# Designing a minibinder for an Acetobacteraceae SIS domain protein

The target is an SIS domain-containing protein from an Acetobacteraceae bacterium.

Target sequence: MPDTILNAFERSLYLEKEAIQKLCLLCSKDQLFRQSILDLVIHLNNIPNHIVFSGVGKSGYVARLIQSGFSSVGIPSFFLHPTEAAHGELGTLKKDNFLLLLSKSGNTAELQTMIEYAKSRSIRTGIITTTKKSPLAQMSDIVIEMPISTESGLFGMSPTTSSLLFLALGNALATSIAELKKVKKENFLESHPAGAIGKISL

Starting binder: GGKDAIKAIEMMIEMVKMMIEAMKKIDEALIKKRRRIRADEDDDEDGRKRLIKLIQAQIEVQEIILELRAVLDALKEIKRKLKKRS

The predicted pose of the binder on its target:
């Protein structure tokens, strides 16, 4: 009995480890994924205003956690719930924002109105999803296609495993943007023509 | 004199702003091209290679924008210092 319970517990942890390991391999070996991540990071870094996160259900909880991580490293962001957006909160979205959606299926109906509004106002959009062919992904400017295999009861893949991967990706994005901002400061200070700029300012 | 230096910095600031806007228009055109490729139902190796090239071009555009914004920030700081002294 205890061995059966502990074996199930350990097998669950092993599956989570394997999922993260596949994400790491994708980042190291898949050129399209690597370039897509870099593209998103640079676009997010260049946005003058807040990054606006959204999602529904479990993806909504993960989006709120990622948004909190962005704020903790000094990246202006907030979460906008689709229901509140439908009740007039869409007006908080400005052209100099970036709308970043989390939707496993890319078929979340509640997000459809939000992304349509963003596009009608030329607001930059991105999505983290499992397929680039989904309706929300087709409407988005930047798409991150997560390497989550089709869920099957036989494999034990669960909504929480996908949530773990989304959260891990979001945390890595926040860290990457923070690192990019740090490198930019250092490059400016090192390559800053201090003599030339100082002479001009004096 | 000092008024000439401030005027020169202001002209540089406007030029850099115009360059940033031009780069943003290029970025928008690249995004539209990427969306058309994603709408293509053929998810083959050729489509994948085309996406990679477009994404690489967008990364280059964004890196240029990043550098231009750093230059813009530096110019604004120089202008602020010149005005403070005059």
């Amino acid at each position: 009995m205890p061995d059966t319970i502990l074996n199930a517990f350990e097998r669950s942890l092993y599956l989570e480890k394997e999922a993260i390991q596949k994400l790491c391999l994708l980042c190291s070996k898949d050129q399209l994924f690597r370039q897509s991540i870099l593209d998103l990071v640079i676009h997010l870094n260049n946005i003058p205003n807040h990054i606006v996160f959204s999602g529904v259900g479990k993806s909504g909880y993960v989006a709120r956690l990622i948004q909190s991580g962005f704020s903790s490293v000094g990246i202006p962001s907030f979460f906008l719930h689709p229901t509140e957006a439908a009740h007039g909160e869409l007006g908080t979205l400005k052209k100099d924002n970036f709308l970043l959606l989390l939707s496993k299926s890319g078929n979340t109906a509640e997000l459809q109105t939000m992304i349509e509004y963003a596009k009608s106002r030329s607001i930059r959009t991105g999505i983290i999803t499992t397929t680039k062919k989904s309706p929300l992904a087709q409407m988005s400017d930047i798409v991150i296609e997560m390497p989550i295999s089709t869920e099957s009861g036989l494999f034990g893949m669960s909504p929480t495993t996908s949530s773990l991967l989304f959260l891990a990706l979001g945390n890595a994005l926040a860290t990457s943007i923070a690192e990019l901002k740090k490198v930019k400061k250092e490059n400016f200070l090192e390559s800053h023509p201090a003599g030339a700029i100082g002479k001009i300012s004096l | 004199g000092g008024k000439d230096a401030i005027k020169a910095i202001e002209m540089m600031i406007e030029m850099v702003k115009m360059m940033i806007e031009a780069m943003k228009k290029i970025d928008e055109a690249l995004i539209k091209k990427r969306r058309r490729i994603r709408a293509d139902e053929d998810d083959d190796e050729d489509g994948r290679k085309r996406l990679i090239k477009l994404i690489q071009a967008q990364i280059e555009v964004q890196e240029i924008i990043l550098e231009l914004r750093a230059v813009l920030d530096a110019l604004k700081e120089i202008k602020r210092k010149l005005k403070k002294r005059s």

All structures and binding effects here are computed, and would need experiments to confirm them.

## The two helices and their connecting loop

Problem: Binder E63, on helix 2, only grazes target I42. What does E to M at position 63 do?

Solution: It is predicted to improve binding, and this design becomes the template for the next round. M63 packs against I42, which probably prefers a nonpolar neighbour to a charged one.

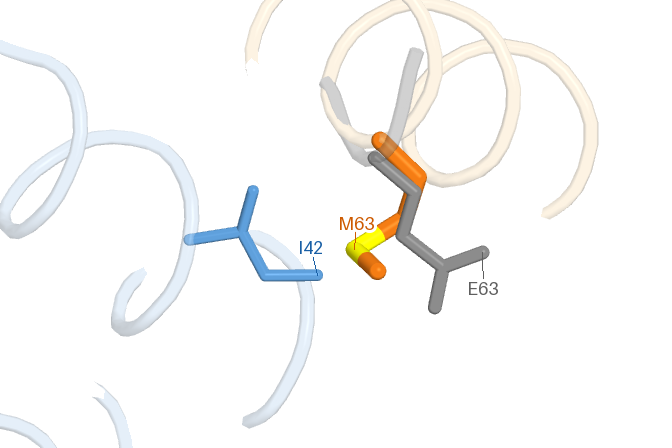
E to M at position 63 beside target I42, with the old side chain gray, the new one orange and target residues blue. Only one of the repeated predictions is pictured each time, with dashes for its possible hydrogen bonds; some don't hold up in repeat predictions, and the text doesn't count them.

Problem: Binder R38 hydrogen-bonds to the target around A137 to D141, E41 brushes K133, I52 rests on Q31 and L32, and I78 has no steady partner. What about R to E at position 38, E to L at 41, I to W at 52 and I to L at 78?

Solution: The predicted loss is large, with no reliable docking. Glutamate cannot donate arginine's hydrogen bonds, a plausible cause, though the mutations are not tested separately.

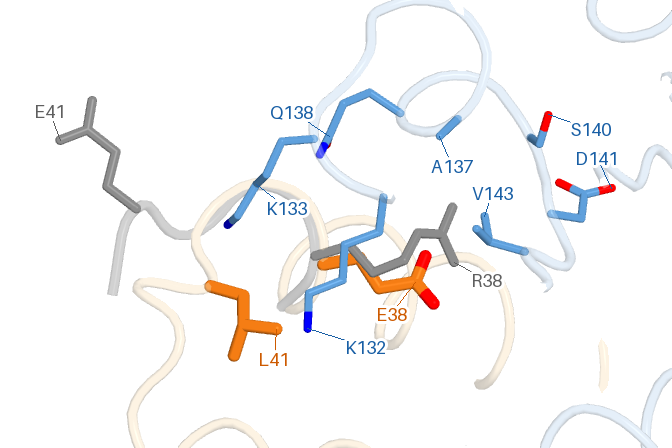
R to E at position 38 and E to L at 41, overlaid on the earlier pose near target K133 and D141.

Problem: Binder I31, on helix 1, lies against target R124 and D141. How does I to F at position 31 fare?

Solution: The modelled interface improves, and the mutation joins the template. F31 keeps both contacts and also reaches target H43 and I142, so the ring probably fills space that isoleucine leaves open.

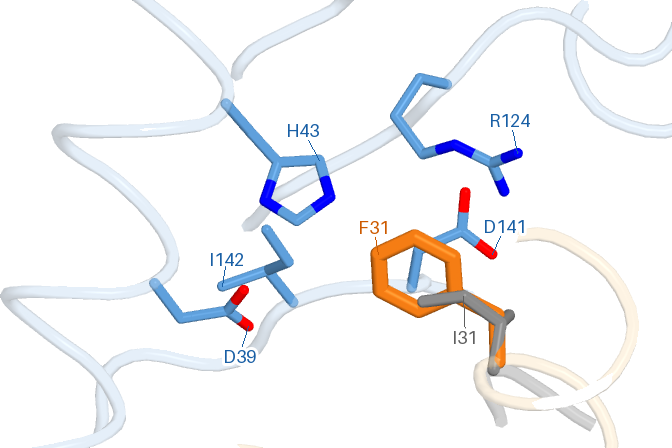
I to F at position 31 among target H43, R124, D141 and I142.

Problem: Binder R48 forms a salt bridge with target D30 and leans on L32. What follows from R to K at position 48?

Solution: Predicted binding is essentially unchanged, and the template stays. K48 loses the bridge and only skims L32, suggesting that these contacts contribute little.

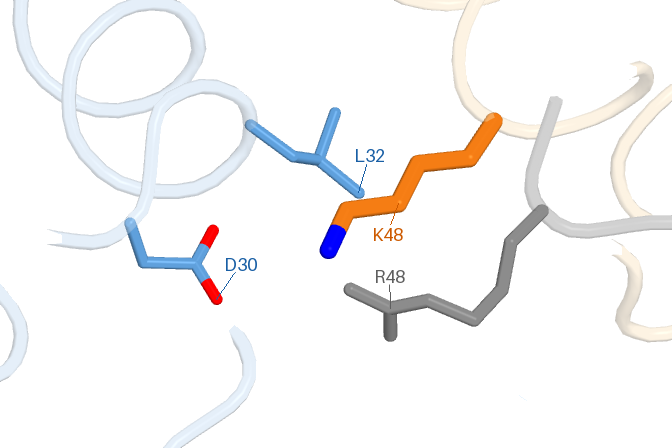
R to K at position 48 near target D30 and L32.

## The target helix from Q31 to N46 and its surroundings

Problem: Binder Q62 packs against target I42 and H43 and hydrogen-bonds to H43 and N46. What happens with Q to Y at position 62?

Solution: It is predicted to impair binding and is dropped. Y62 touches the same residues without the hydrogen bonds, and binder R69 loses its bond to the N46 backbone. The ring may be too bulky for this partly polar spot.

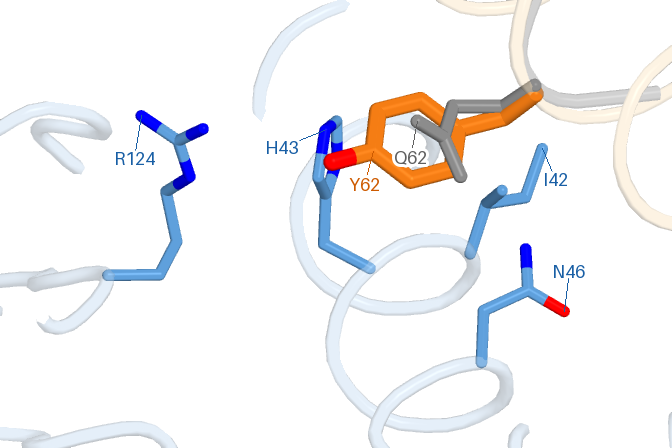
Q to Y at position 62 near target I42, H43 and N46, with the old binder overlaid on the new pose.

Problem: Binder Q58 rests on target H43. What is the effect of Q to R at position 58?

Solution: A predicted loss leaves the template as it is. R58 bonds to target D39 and the D141 backbone, but binder R34 loses D39, and R38 loses the S140 and D141 backbone. The new arginine seems to compete for partners already taken.

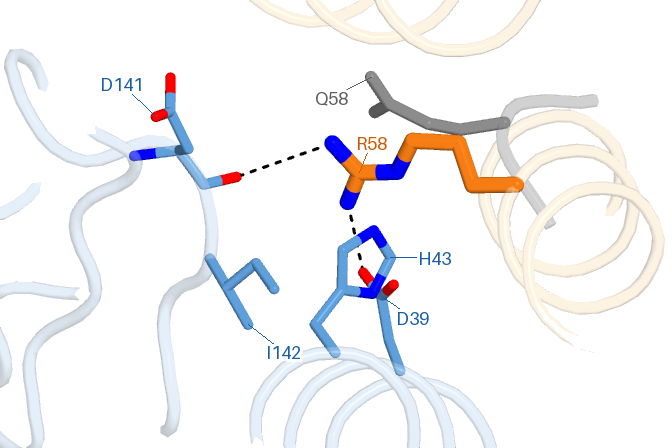
Q to R at position 58 near target D39, H43 and D141.

Problem: Binder E41, in the loop, makes only glancing contact with target K133. What comes of E to D at position 41?

Solution: The modelled interface holds steady, so E41 stays. The shorter acid is just as loosely engaged with K133, suggesting that length matters little here.

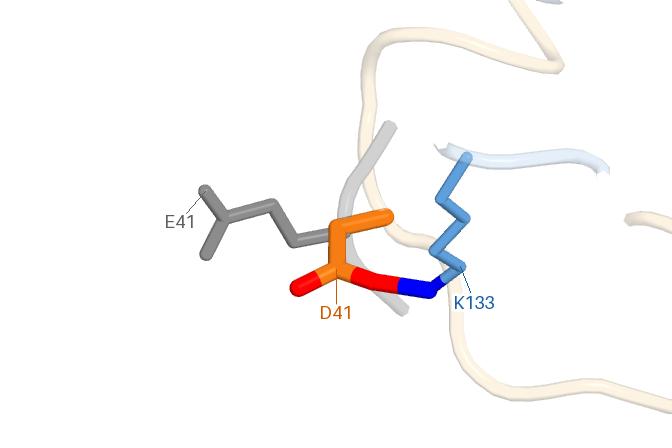
E to D at position 41 near target K133, with the old binder overlaid on the new pose.

Problem: Binder D27 bonds to target H43 and R124, I52 covers Q31 and L32, I55 covers Q35 and D39, and R69 meets N46 and P48. How do D to Q at position 27, I to L at 52, I to T at 55 and R to Y at 69 fare?

Solution: The modelled interface deteriorates sharply, leaving no dependable pose, and the set is discarded. Removing the charge facing R124 and trimming nonpolar surface at 55 could both contribute.

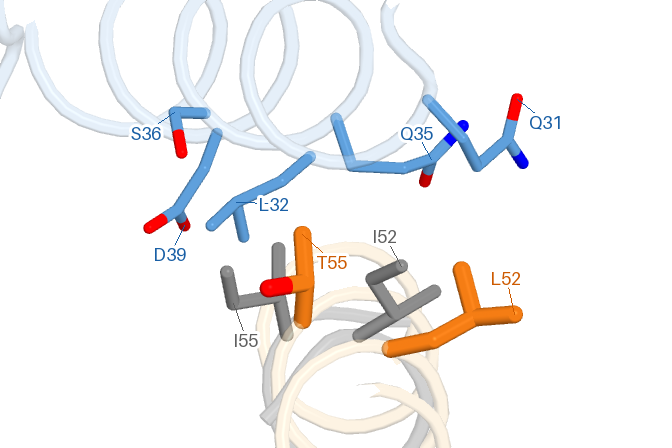
I to T at position 55 and I to L at 52, overlaid on the earlier pose near target Q31, L32, Q35 and D39.

Problem: Binder Q62 still contacts target I42, H43 and N46. What about Q to T at position 62?

Solution: Predicted binding is about the same, and Q62 stays. T62 keeps the packing and the H43 hydrogen bond, while the bonds from positions 62 and 69 to N46 disappear. Those bonds look dispensable, so tyrosine's trouble may be its bulk or its missing bond to H43.

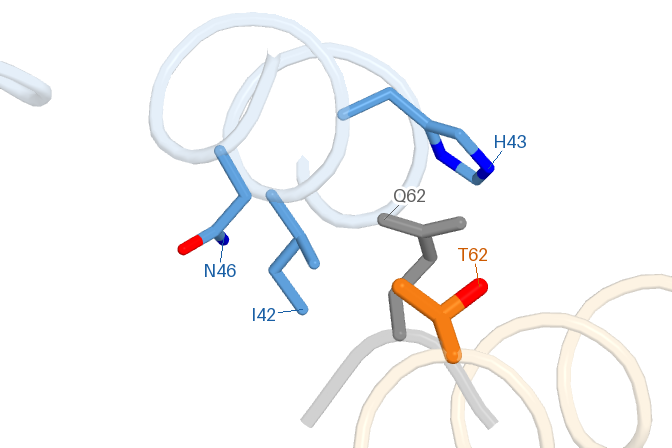
Q to T at position 62 beside target I42, H43 and N46.

## The patch around target R124 and D141

Problem: Binder F31 sits among target H43, R124, D141 and I142, R38 holds the S140 and D141 backbone, E41 grazes K133, and Q62 bonds to H43 and N46. What results from F to E at position 31, R to L at 38, E to D at 41 and Q to H at 62?

Solution: The set is predicted to impair binding severely and is rejected, with no convincing complex. Since D41 alone is neutral, suspicion falls on the others, especially an acid beside target D141 and a leucine unable to make arginine's bonds.

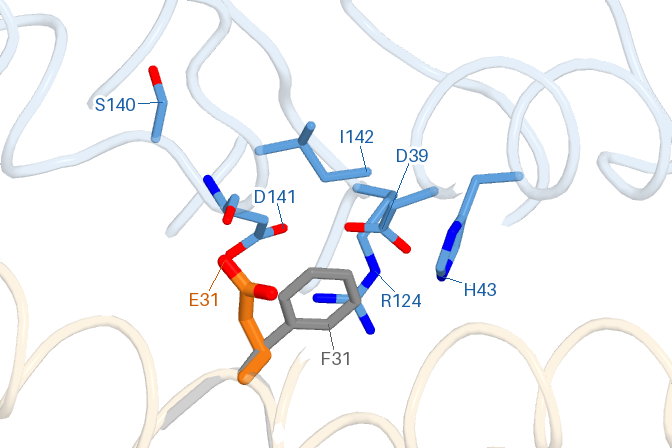
F to E at position 31, overlaid on the earlier pose near target H43, R124, D141 and I142.

Problem: Binder E28 pairs with target R124, R34 with D39, R38 with the S140 and D141 backbone, and R69 with the N46 backbone. What do E to Y at position 28, R to H at 34, R to H at 38 and R to F at 69 do?

Solution: They bring a large predicted loss and no settled pose, so the template stands. The replacement rings probably lack the charge and reach these polar contacts require.

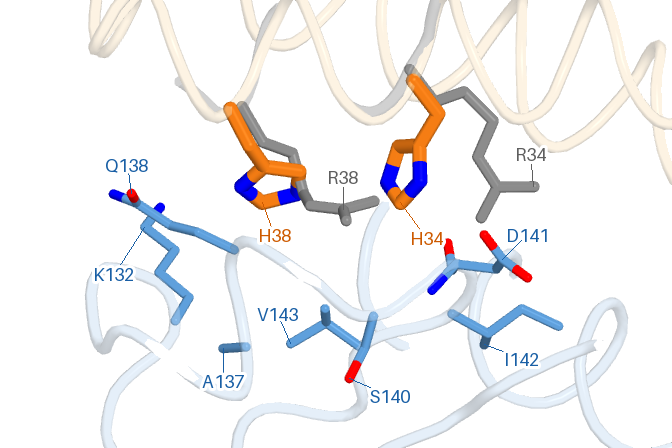
R to H at positions 38 and 34, overlaid on the earlier pose near target S140, D141 and V143.

Problem: Binder R34 and R35 form salt bridges with target D39 and D141, Q56 skims Q31 and Q35, and L66 lies on N46 and K184. What about R to Y at position 34, R to D at 35, Q to R at 56 and L to Q at 66?

Solution: The modelled interface deteriorates badly, with docking uncertain, and none is kept. Losing both bridges and placing an acid opposite D141 is a likely, though unisolated, explanation.

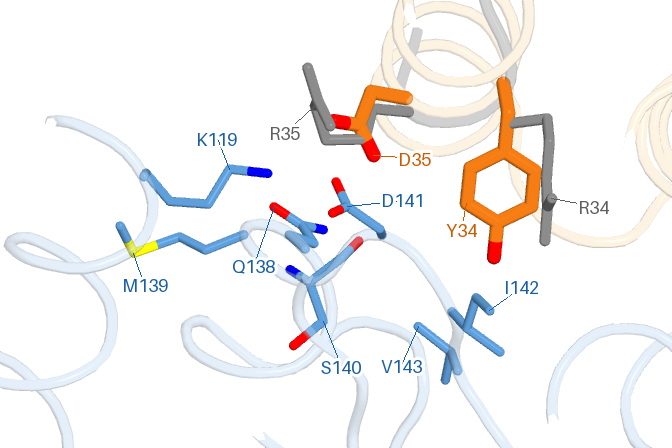
R to Y at position 34 and R to D at 35, overlaid on the earlier pose near target K119 and D141.

Problem: Binder K24 has no steady partner, E28 pairs with target R124, Q56 skims Q31 and Q35, and L66 lies on N46 and K184. What about K to R at position 24, E to D at 28, Q to N at 56 and L to N at 66?

Solution: The result is a predicted gain, and all four enter the template. R24 hydrogen-bonds to the target backbone at K95 and S122, despite the like charge of nearby R124, and binder E21 now pairs with K95. D28 keeps its bridge, N56 bonds to Q35, and N66 largely loses contact. The added polar contacts probably help, but no single mutation can take the credit.

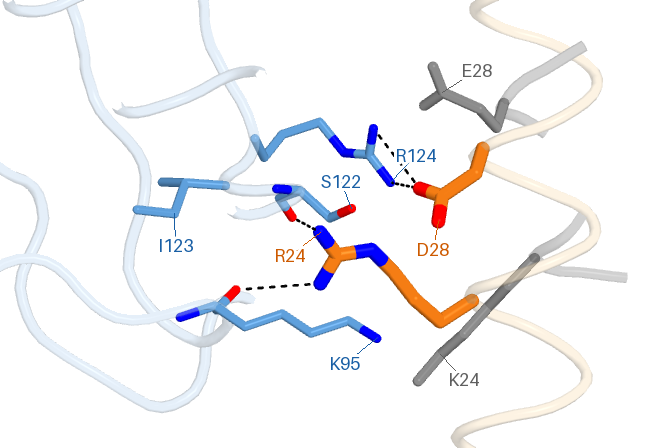
K to R at position 24 and E to D at 28 near target K95, S122 and R124.

Problem: Binder R24 holds the target backbone at K95 and S122, R38 holds it at A137, S140 and D141, N56 bonds to Q35, and I59 covers L38 and I42. What follows from R to K at position 24, R to G at 38, N to S at 56 and I to M at 59?

Solution: Predicted binding is heavily impaired, so the template stays. K24 and G38 make no steady contacts and S56 hardly reaches Q35, while M59 preserves the packing. The lost hydrogen bonds are the likelier cause.

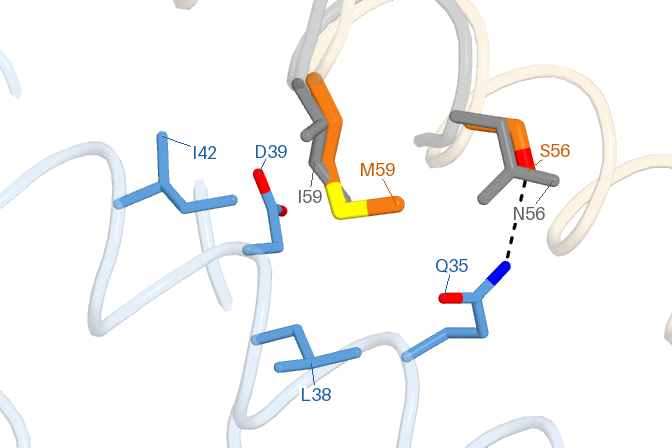
I to M at position 59 and N to S at 56 near target Q35, L38 and I42.

Problem: Binder R24 meets target K95 and S122, F31 sits between H43 and I142, I59 covers L38 and I42, and I78 touches L202. How do R to T at position 24, F to N at 31, I to L at 59 and I to V at 78 fare?

Solution: A steep predicted loss, with no trustworthy pose, rules them out. Shrinking residues 24 and 31 plausibly costs more than the two conservative swaps.

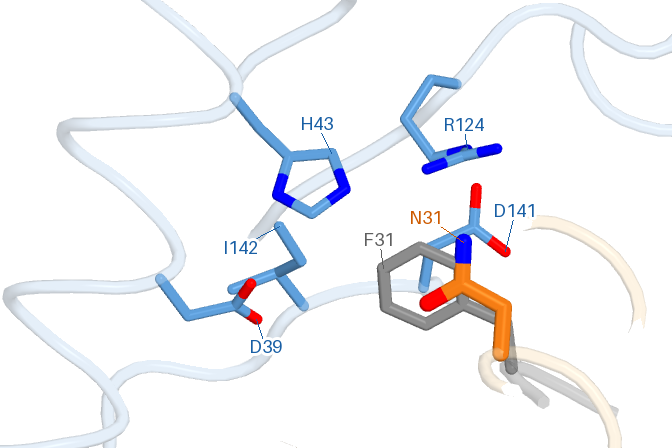
F to N at position 31 near target H43, R124, D141 and I142.

## The whole interface

The best design comes from round 13 and carries R24, D28, F31, N56, M63 and N66. It is predicted to bind far better than the start, with a confidently modelled interface.

Final binder: GGKDAIKAIEMMIEMVKMMIEAMRKIDDALFKKRRRIRADEDDDEDGRKRLIKLINAQIEVQMIINELRAVLDALKEIKRKLKKRS

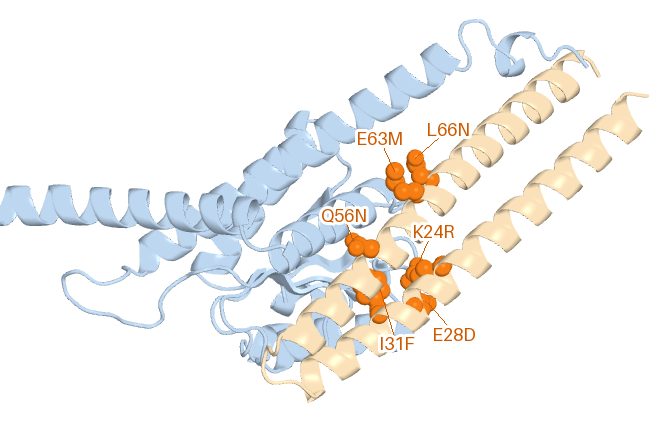
The final complex, with the target pale blue, the binder pale orange and the mutated side chains as orange spheres.

On binder helix 1, the predictions favor an aromatic ring at 31, acids at 27 and 28 facing target R124, and arginines at 34 and 35 facing D39 and D141. They also favor arginines at 24 and 38 that bond to the target backbone. Apart from the ring, these preferences rest on contacts and grouped mutations.

On helix 2, the favored design lays nonpolar side chains at 51, 52, 55 and 59 along the target helix from Q31 to I42. Methionine beats glutamate at 63, although its I42 contact is not evident in the final model. Position 62 suits a modest polar residue that can bond to H43, while 48 and loop position 41 tolerate like-charged swaps.

The predictions argue against tyrosine at 62, a competing arginine at 58, and combinations that strip helix 1 of its ring or its charged contacts.